# Tuning an antibody against an AsmA-like domain, one side chain at a time

The target is an AsmA-like C-terminal domain-containing protein from Reyranella, and the sequence used here may represent just one of its domains. The binding site spans several strands, a short stretch of helix and the neighbouring loops, and it mixes charged residues with exposed hydrophobic ones.

Target sequence: MRGTGRLAGSDGQAFGPADYDVDGYLMNTGRVVASGELRMPAEALTLAFGRNDLRLFTEDLGVLTVRFSGKRQNPNEEAAHIDVTEGLPPAKKWRH

The binder is an antibody Fv, a paired heavy and light variable domain.

Starting design: VH: EVQLVESGGGLVQPGGSLRLSCAASGLHTQQQQDRWVRQAPGKGLEWVSLISQEGLTLYADSVKGRFIISRHNSKNILYLQMNSLRAEDTAVYFCARYDDDTKKTVWGQGTAVTVSA VL: DIQLTQSPSFLSASVGDRVTITCRASQGIDIDLAWYQQKPGRAPKLLIYAAYILASGVPSRFSGSGSGTVFTLTISSLQPEDFATYYCQQGYKPPYTFGQGTKLEIK

Computed backbone of the complex, before any changes:
Amino acid sequence: MRGTGRLAGSDGQAFGPADYDVDGYLMNTGRVVASGELRMPAEALTLAFGRNDLRLFTEDLGVLTVRFSGKRQNPNEEAAHIDVTEGLPPAKKWRH
Amino acid sequence: EVQLVESGGGLVQPGGSLRLSCAASGLHTQQQQDRWVRQAPGKGLEWVSLISQEGLTLYADSVKGRFIISRHNSKNILYLQMNSLRAEDTAVYFCARYDDDTKKTVWGQGTAVTVSA
Amino acid sequence: DIQLTQSPSFLSASVGDRVTITCRASQGIDIDLAWYQQKPGRAPKLLIYAAYILASGVPSRFSGSGSGTVFTLTISSLQPEDFATYYCQQGYKPPYTFGQGTKLEIK
Repeated sequence: MRGTGRLAGSDGQAFGPADYDVDGYLMNTGRVVASGELRMPAEALTLAFGRNDLRLFTEDLGVLTVRFSGKRQNPNEEAAHIDVTEGLPPAKKWRH
Repeated sequence: EVQLVESGGGLVQPGGSLRLSCAASGLHTQQQQDRWVRQAPGKGLEWVSLISQEGLTLYADSVKGRFIISRHNSKNILYLQMNSLRAEDTAVYFCARYDDDTKKTVWGQGTAVTVSA
Repeated sequence: DIQLTQSPSFLSASVGDRVTITCRASQGIDIDLAWYQQKPGRAPKLLIYAAYILASGVPSRFSGSGSGTVFTLTISSLQPEDFATYYCQQGYKPPYTFGQGTKLEIK
């Protein structure tokens, strides 16, 4: 699943545009989740990284709950690993 | 529960300096983002400055080069060093902190700065 | 810098009224707009973010809409505690400017 969106926190802080590229899967509990990459300007990533209240407002998938996973090795990097924990459409819609 | 208390406001002459402090109280040890917002008497809100958890600083054009936001993480204190003060800097200064445990921004009650000859 | 212009600047209304406040941006800001309420002598309180998302603990009579350059805050049935000044703020790019405010008074 690839697309674009805008990242924001629940305190009203906006972080600007982001491109996502994530793979979805169905958990044993019946929950749908995804993981992959979020691309955005390095300064915006620095502002957003480490927050646990992030929402990605997508054009195609609606509003996703996301969090960064892993570490940033270089503050100039424009990509970071994310997990999508809520807001994904049913697995039937992921066919590509 | 985090509470924020501003201090360091007062009367100062044009060209003078002040340092505002914002002390956080509570059991939270993690800081995400801190900011200063000001409000001149009888006027609207004005965003002044922000500091991120990683130390990225941003400023309004009206204060850039004169104001310095900083933070002492172990003391849990946010600072605003205000230099070359002007009459238009007269305002109540609020600090605000995004608290990742509650996922909310907590605001202080403000400290008044008056810049007058 | 992005300028935000609110209309009206002053509004007189009765309890139970539906009120609408408009915020216009000097350039496109997508959905990066927040609404705040402020009562005299108090810090601002977040109501709406991302143009239309209700902040936690905010009554459902508040709603937001818009994208691009024109945004609205609506109170569907005005309550006594809603008499305050309302500000929009853009989060599109620094500096994160506020509108000039809308003062809502009881008629």

Binder residues carry the prefix H: or L: for the heavy or light chain, and residues without a prefix belong to the target. Numbering runs sequentially along each chain and follows no antibody scheme. Every structure and outcome here is a computer prediction, and none has been checked by experiment.

In the starting model, the heavy chain faces the helix around Thr46 and Leu47 and the loop from Arg51 to Asp53. The light chain covers Arg6 and Phe57 on the strands, and both chains meet the loop around Asp11. Each mutant is compared with the baseline, the best design up to that point.

## H:Tyr98 to Asp

Computed binding goes down sharply. In the baseline, this CDR-H3 tyrosine rests against Asp11, Arg51 and Asp53 and makes a hydrogen bond to Asp53. The mutant cannot be placed reliably on the target, so its contacts are unknown. A likely explanation is that aspartate gives up the broad ring and brings a negative charge close to two acidic residues.

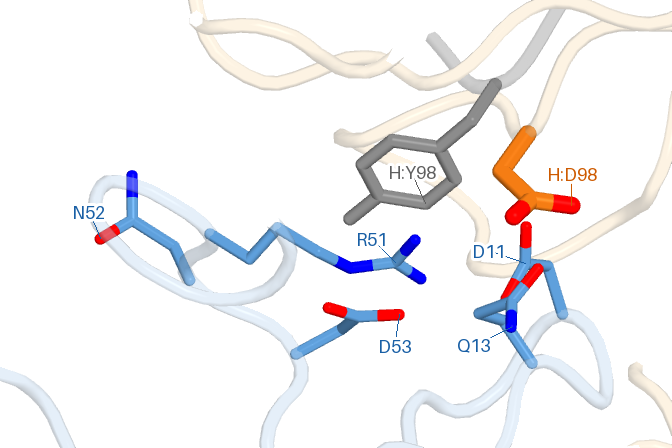
H:Tyr98 to Asp, laid onto the earlier design's pose near Asp11, Arg51 and Asp53, with the old side chain in gray, the new one in orange and target residues in blue. Here and below, any dashes link polar atoms that lie close in one sampled model; the text follows the consensus of the predictions, so the two can differ.

## L:Tyr49 to Lys

This mutation brings a large drop in computed binding. The tyrosine is a framework residue, yet it lies directly against Gly9, Ser10 and Gly12. Glycines leave the backbone exposed, which suits a flat aromatic ring. A thin, flexible lysine probably cannot cover the same surface, though the mutant yields no dependable model to confirm this.

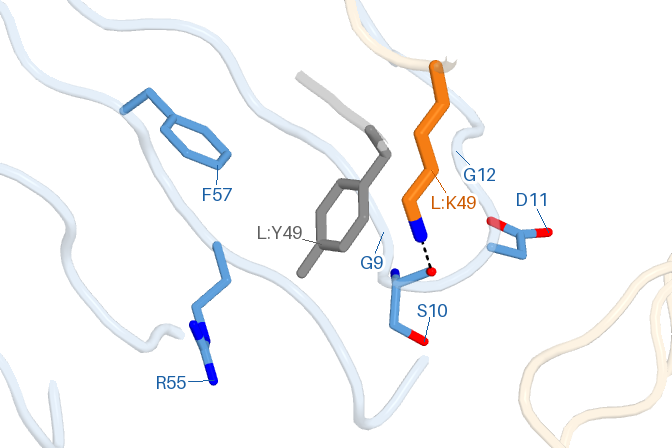
L:Tyr49 to Lys, with Gly9, Ser10, Asp11 and Gly12.

## H:Leu50 to His

Computed binding stays about level. This CDR-H2 leucine only grazes Gln13 and Leu47, and histidine does the same. With so little contact, the position seems able to take a more polar side chain at no real cost or benefit. The baseline keeps its leucine.

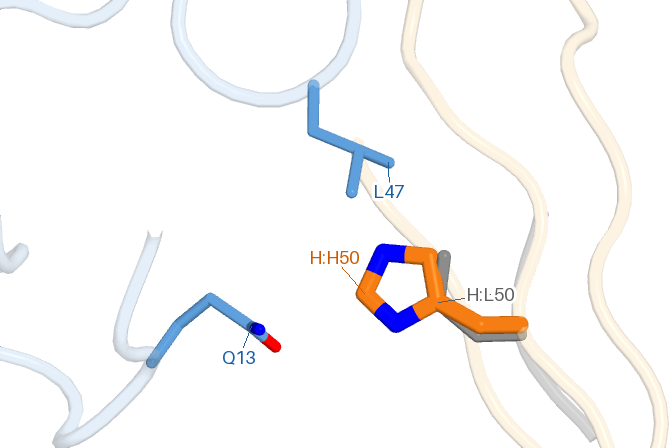
H:Leu50 to His, beside Gln13 and Leu47.

## H:Arg35 to Met

With methionine here, computed binding falls steeply. The CDR-H1 arginine forms a salt bridge with Asp11, although it also sits near the like charge of Arg51. Methionine keeps a long side chain but has no charge, and no convincing complex emerges. The salt bridge appears to be worth more than any relief from repulsion.

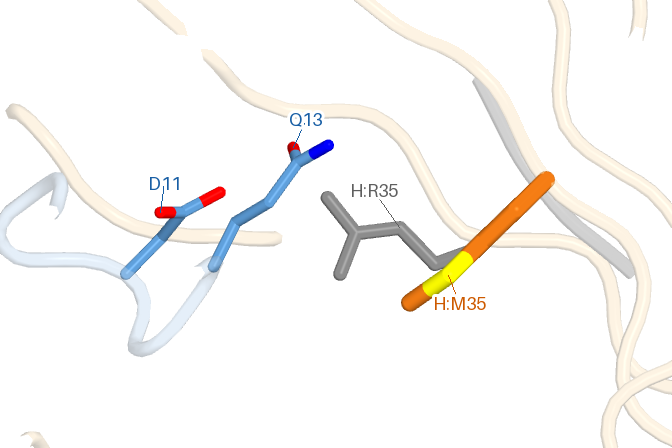
H:Arg35 to Met, near Asp11 and Gln13.

## L:Gly91 to Arg

Computed binding goes down. The glycine, in CDR-L3, makes only slight contact with Ala14, and the mutant's position on the target is too uncertain to interpret. Arginine may be too long for this spot, or its charge may find no partner. One substitution cannot separate those possibilities.

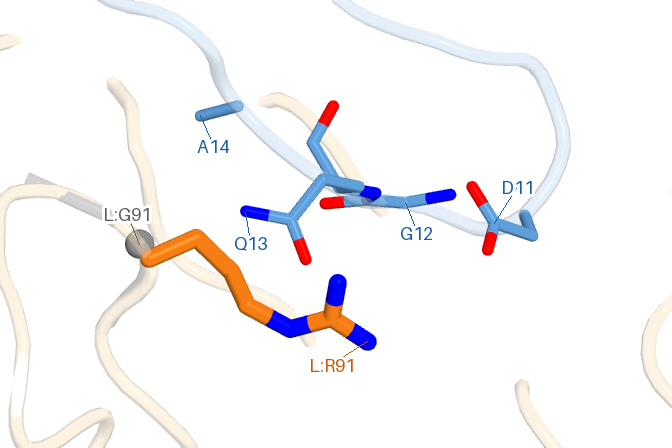
L:Gly91 to Arg, with the stretch from Asp11 to Ala14.

## H:Ser52 to Tyr

The mutant loses a great deal of computed binding. The small CDR-H2 serine sits against Leu47 on the target's helix. No trustworthy arrangement is found for the tyrosine version, but crowding is a reasonable guess, since a large ring has to fit where a short side chain already reaches the target.

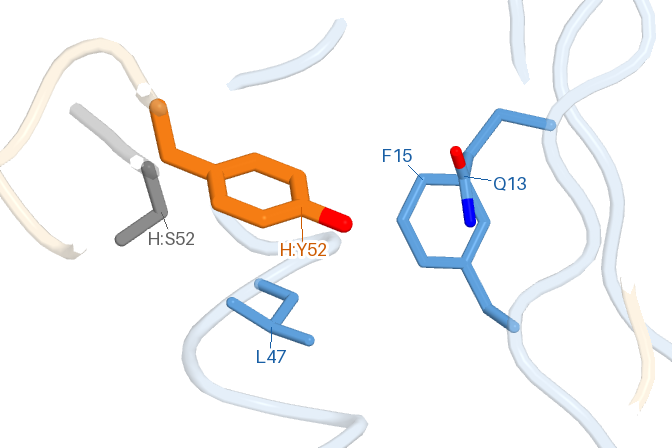
H:Ser52 to Tyr, near Gln13, Phe15 and Leu47.

## H:Gln33 to Val

Here computed binding drops heavily. In the baseline, this CDR-H1 glutamine makes a hydrogen bond to the backbone of Leu47. Valine is shorter and has no polar group, so its side chain cannot form that bond. The mutant has no well-defined placement, and the loss of this anchor is a plausible cause.

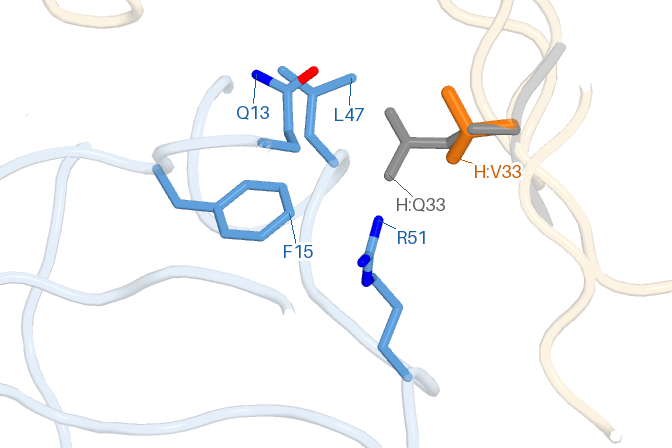
H:Gln33 to Val, among Gln13, Phe15, Leu47 and Arg51.

## H:Tyr98 to Glu

Computed binding ends up far below the baseline. Glutamate reaches further than aspartate, but it too replaces the ring that contacts Asp11, Arg51 and Asp53, and it too leaves the complex unresolved. Both results suggest that an acid is unwelcome between these aspartates, even with Arg51 nearby. Neither tells us how much is due to the added charge and how much to the missing ring.

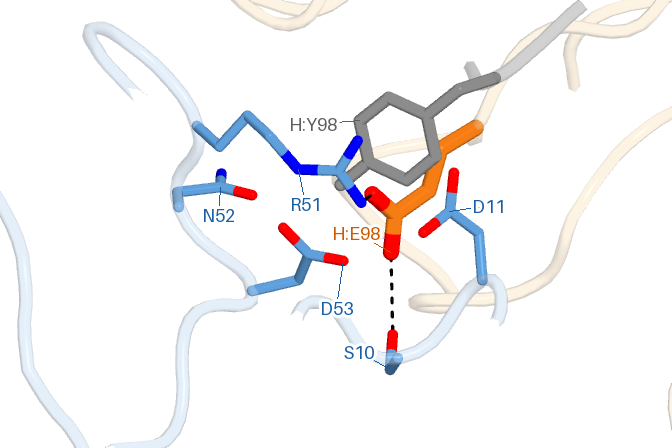
H:Tyr98 to Glu, with Asp11, Arg51, Asn52 and Asp53.

## L:Ile31 to Val

The result is a steep decline in computed binding. This CDR-L1 isoleucine leans on the ring of Phe57. Valine is just one carbon smaller, yet the mutant settles into no reliable binding position. The contact may depend on isoleucine's full reach, although that alone is a thin explanation for so large an effect.

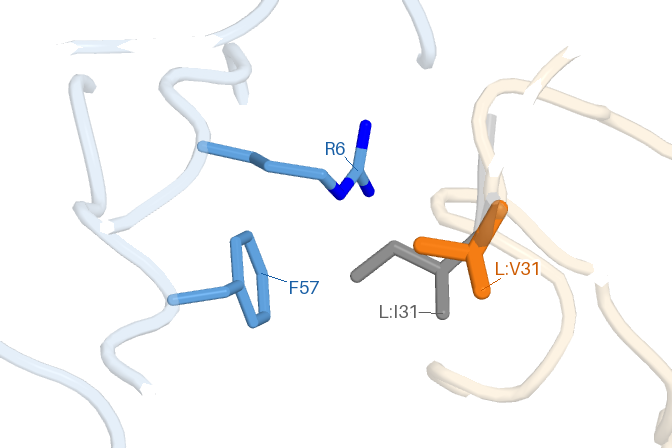
L:Ile31 to Val, near Arg6 and Phe57.

## L:Ile31 to Asn

Asparagine sends computed binding down, though less severely than valine. It puts a polar amide where isoleucine offers Phe57 a hydrocarbon surface, and the mutant's contacts again cannot be read. Because the polar replacement does less harm than the hydrophobic one, isoleucine's particular shape probably matters more than greasiness alone.

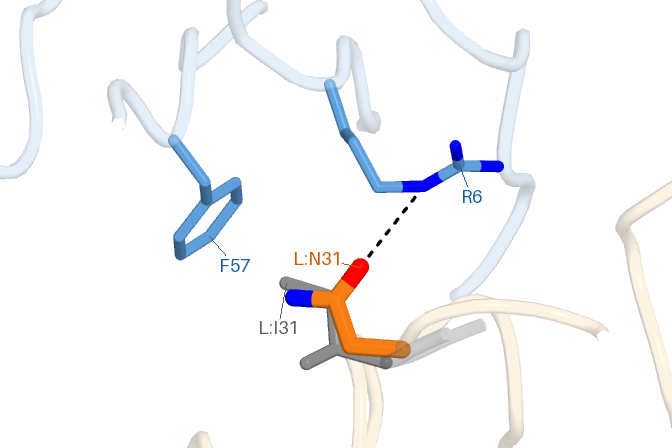
L:Ile31 to Asn, near Arg6 and Phe57.

## L:Gly91 to Leu

Computed binding goes up. Where glycine merely brushes Ala14, leucine fits against both Gln13 and Ala14. There is evidently room for a side chain, so the trouble with arginine probably lies in its charge or extra length. A compact, neutral group seems to fill the space well. This mutant becomes the baseline, and L:Leu91 is carried forward.

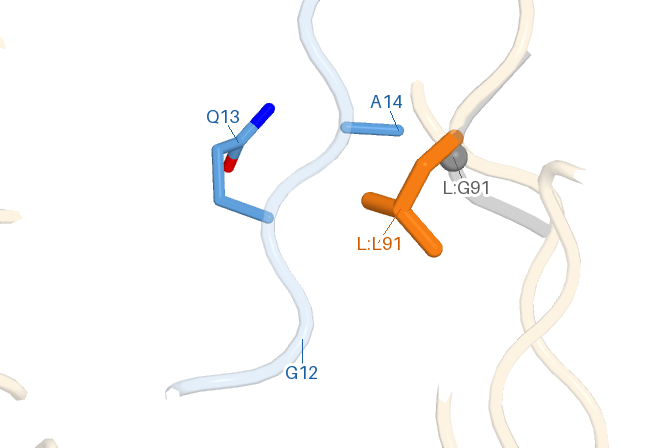
L:Gly91 to Leu, beside Gly12, Gln13 and Ala14.

## L:Ile31 to Val, revisited

On the updated baseline, computed binding goes down by a wide margin. This time the contacts can be read: valine loses touch with Phe57 and only skims Arg6, while L:Tyr49 picks up a contact with Phe57.

The heavy chain is affected too. H:Gln33 loses its hydrogen bond to the Leu47 backbone, H:Glu54 leaves Thr46, and H:Tyr98 leaves Arg51. This suggests that the isoleucine helps set how the whole Fv sits on the target, which could explain why so small a change costs so much.

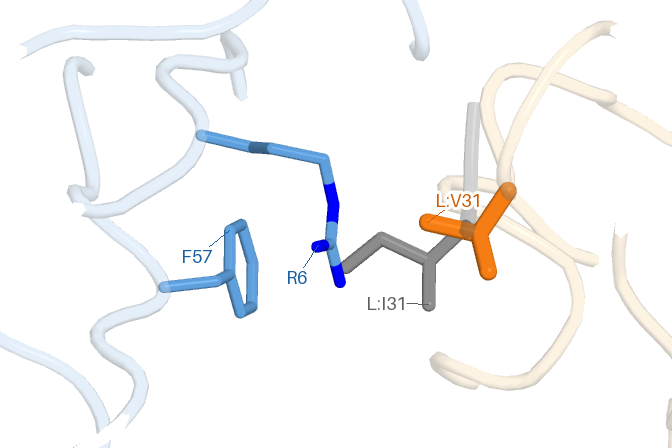
L:Ile31 to Val, with Arg6 and Phe57.

## H:Ser52 to Thr

Computed binding falls a long way. In the current baseline, the serine lightly touches Thr46 and Leu47. Threonine presses more firmly on Leu47, but H:Glu54 loses its contact with Thr46 and H:Thr105 loses its hydrogen bond to Asp11. The extra methyl group may nudge the heavy chain out of position. Together with the tyrosine result, this points to a spot with little tolerance for anything larger than serine.

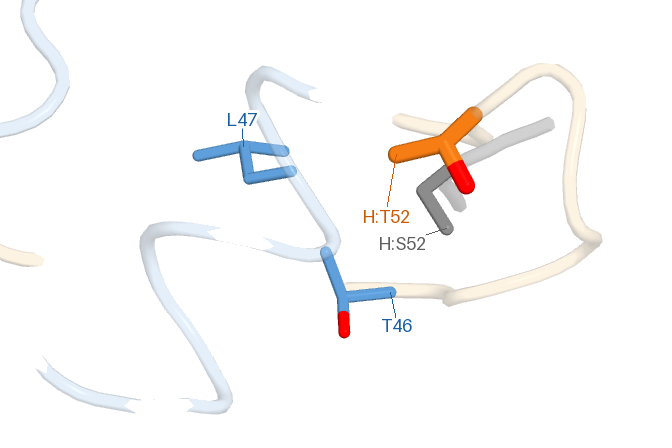
H:Ser52 to Thr, next to Thr46 and Leu47.

## H:Glu54 to Gln

There is no appreciable change in computed binding. In the baseline, this CDR-H2 glutamate contacts Thr46 and forms a salt bridge with Arg72. Glutamine keeps Thr46, gives up the salt bridge and adds a contact with Phe49. Either the trade is even or the salt bridge contributes little. The glutamate stays.

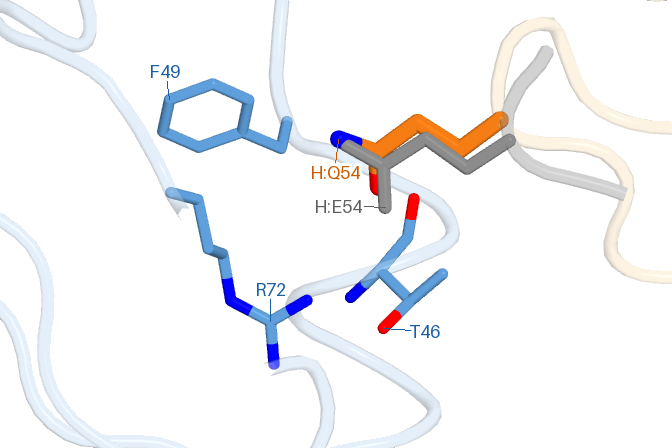
H:Glu54 to Gln, with Thr46, Phe49 and Arg72.

## L:Ile53 to Trp

With tryptophan, computed binding goes up. The CDR-L2 isoleucine touches only Phe57, whereas the indole ring spreads across Arg55, Phe57 and Val63. This strand surface plausibly suits a large aromatic group, which can cover hydrophobic side chains and lie along an arginine.

Elsewhere, H:Gln33 gains contact with Arg51, and L:Tyr49 with Ala8 and Gly9. The hydrogen bonds from H:Tyr98 to Asp53 and from H:Thr105 to Asp11 disappear, so neither looks indispensable. The mutant becomes the baseline, now carrying both L:Leu91 and L:Trp53.

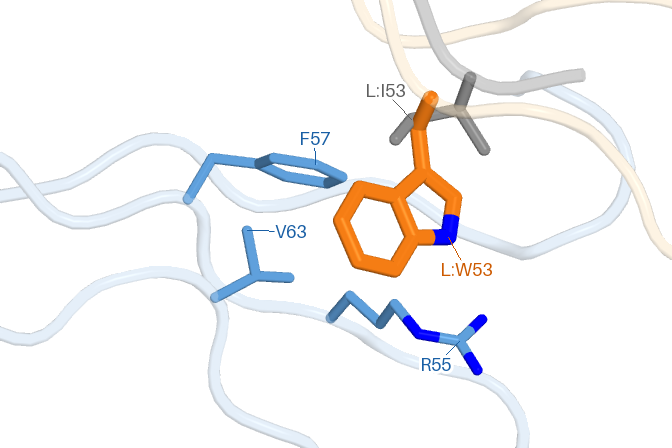
L:Ile53 to Trp, with Arg55, Phe57 and Val63.

## L:Asp32 to Pro

This mutation drives computed binding far down. The CDR-L1 aspartate forms a salt bridge with Arg6 and rests against Ala14. Proline removes the charge and also restricts the loop's backbone, right beside L:Ile31. With no credible model of the mutant complex, either effect could be responsible.

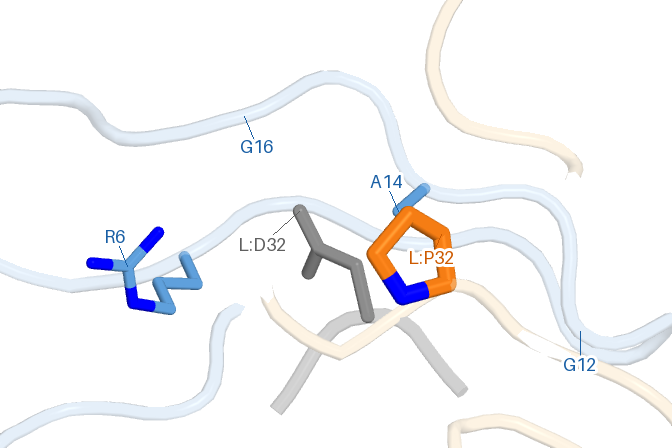
L:Asp32 to Pro, near Arg6, Gly12, Ala14 and Gly16.

## L:Asp30 to Leu

A large fall in computed binding follows. This CDR-L1 aspartate both touches Arg6 and forms a salt bridge with it. Leucine is similar in shape and preserves the touch, but it cannot pair with the charge. No other contact is seen to change, which makes this good evidence that the charge is what counts here.

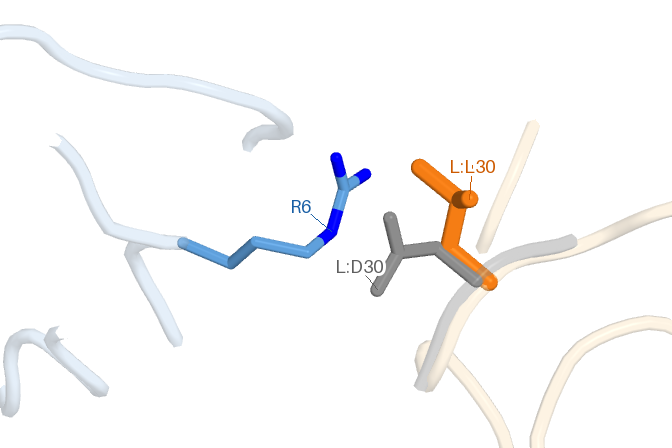
L:Asp30 to Leu, beside Arg6.

## L:Tyr96 to Leu

Computed binding goes down with this swap. In the baseline, the CDR-L3 tyrosine lies against Gln13 and makes a hydrogen bond to it. The shorter leucine holds no consistent contact with the target, and L:Leu91 also loses its contacts with Gln13 and Ala14. The tyrosine seems to both grip Gln13 and help keep its neighbour in place.

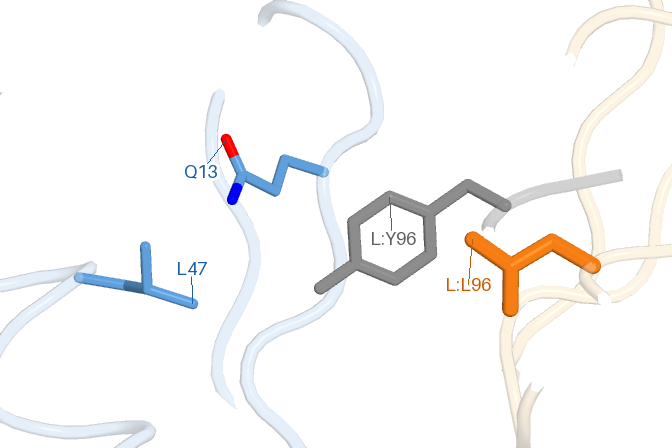
L:Tyr96 to Leu, with Gln13 and Leu47.

## The resulting design

The best design overall differs from the start by two light-chain mutations, L:Gly91 to Leu and L:Ile53 to Trp.

Final design: VH: EVQLVESGGGLVQPGGSLRLSCAASGLHTQQQQDRWVRQAPGKGLEWVSLISQEGLTLYADSVKGRFIISRHNSKNILYLQMNSLRAEDTAVYFCARYDDDTKKTVWGQGTAVTVSA VL: DIQLTQSPSFLSASVGDRVTITCRASQGIDIDLAWYQQKPGRAPKLLIYAAYWLASGVPSRFSGSGSGTVFTLTISSLQPEDFATYYCQQLYKPPYTFGQGTKLEIK

Its computed binding is far above that of the starting design, although confidence in the modelled interface is only moderate.

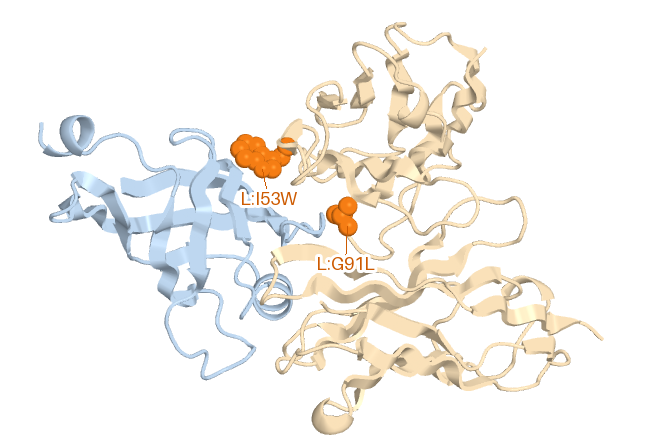
The whole final complex, with the target in pale blue, the binder in pale orange and the side chains that differ from the start as orange spheres.

## What this target wants from a binder

The predictions favor opposite charges at Arg6 and Asp11. Arg6 pairs with L:Asp30 and L:Asp32, with the cleaner evidence at L:Asp30, and Asp11 pairs with H:Arg35. The charge on H:Glu54 appears optional, and H:Leu50 tolerates histidine.

They also favor broad, well-fitted side chains over the strands and the adjoining loop. That means tryptophan at L:53 across Arg55, Phe57 and Val63, isoleucine at L:31 against Phe57, and tyrosine at L:49 over the glycine-rich stretch. Leucine at L:91 covers Gln13 and Ala14, apparently supported by tyrosine at L:96. On the heavy chain, the preference is for glutamine at H:33 to reach the Leu47 backbone, a small serine at H:52 beside the helix, and tyrosine at H:98 against Asp11 and Asp53.

The changes the predictions argue against are an acid at H:98, lysine at L:49, arginine at L:91, proline at L:32, extra bulk at H:52 and loss of the charges facing Arg6 and Asp11. Even conservative swaps, such as valine at L:31 or threonine at H:52, are costly. The gains in computed binding come from enlarging a lightly engaged side chain, where there is room, with an uncharged group that covers more of the target.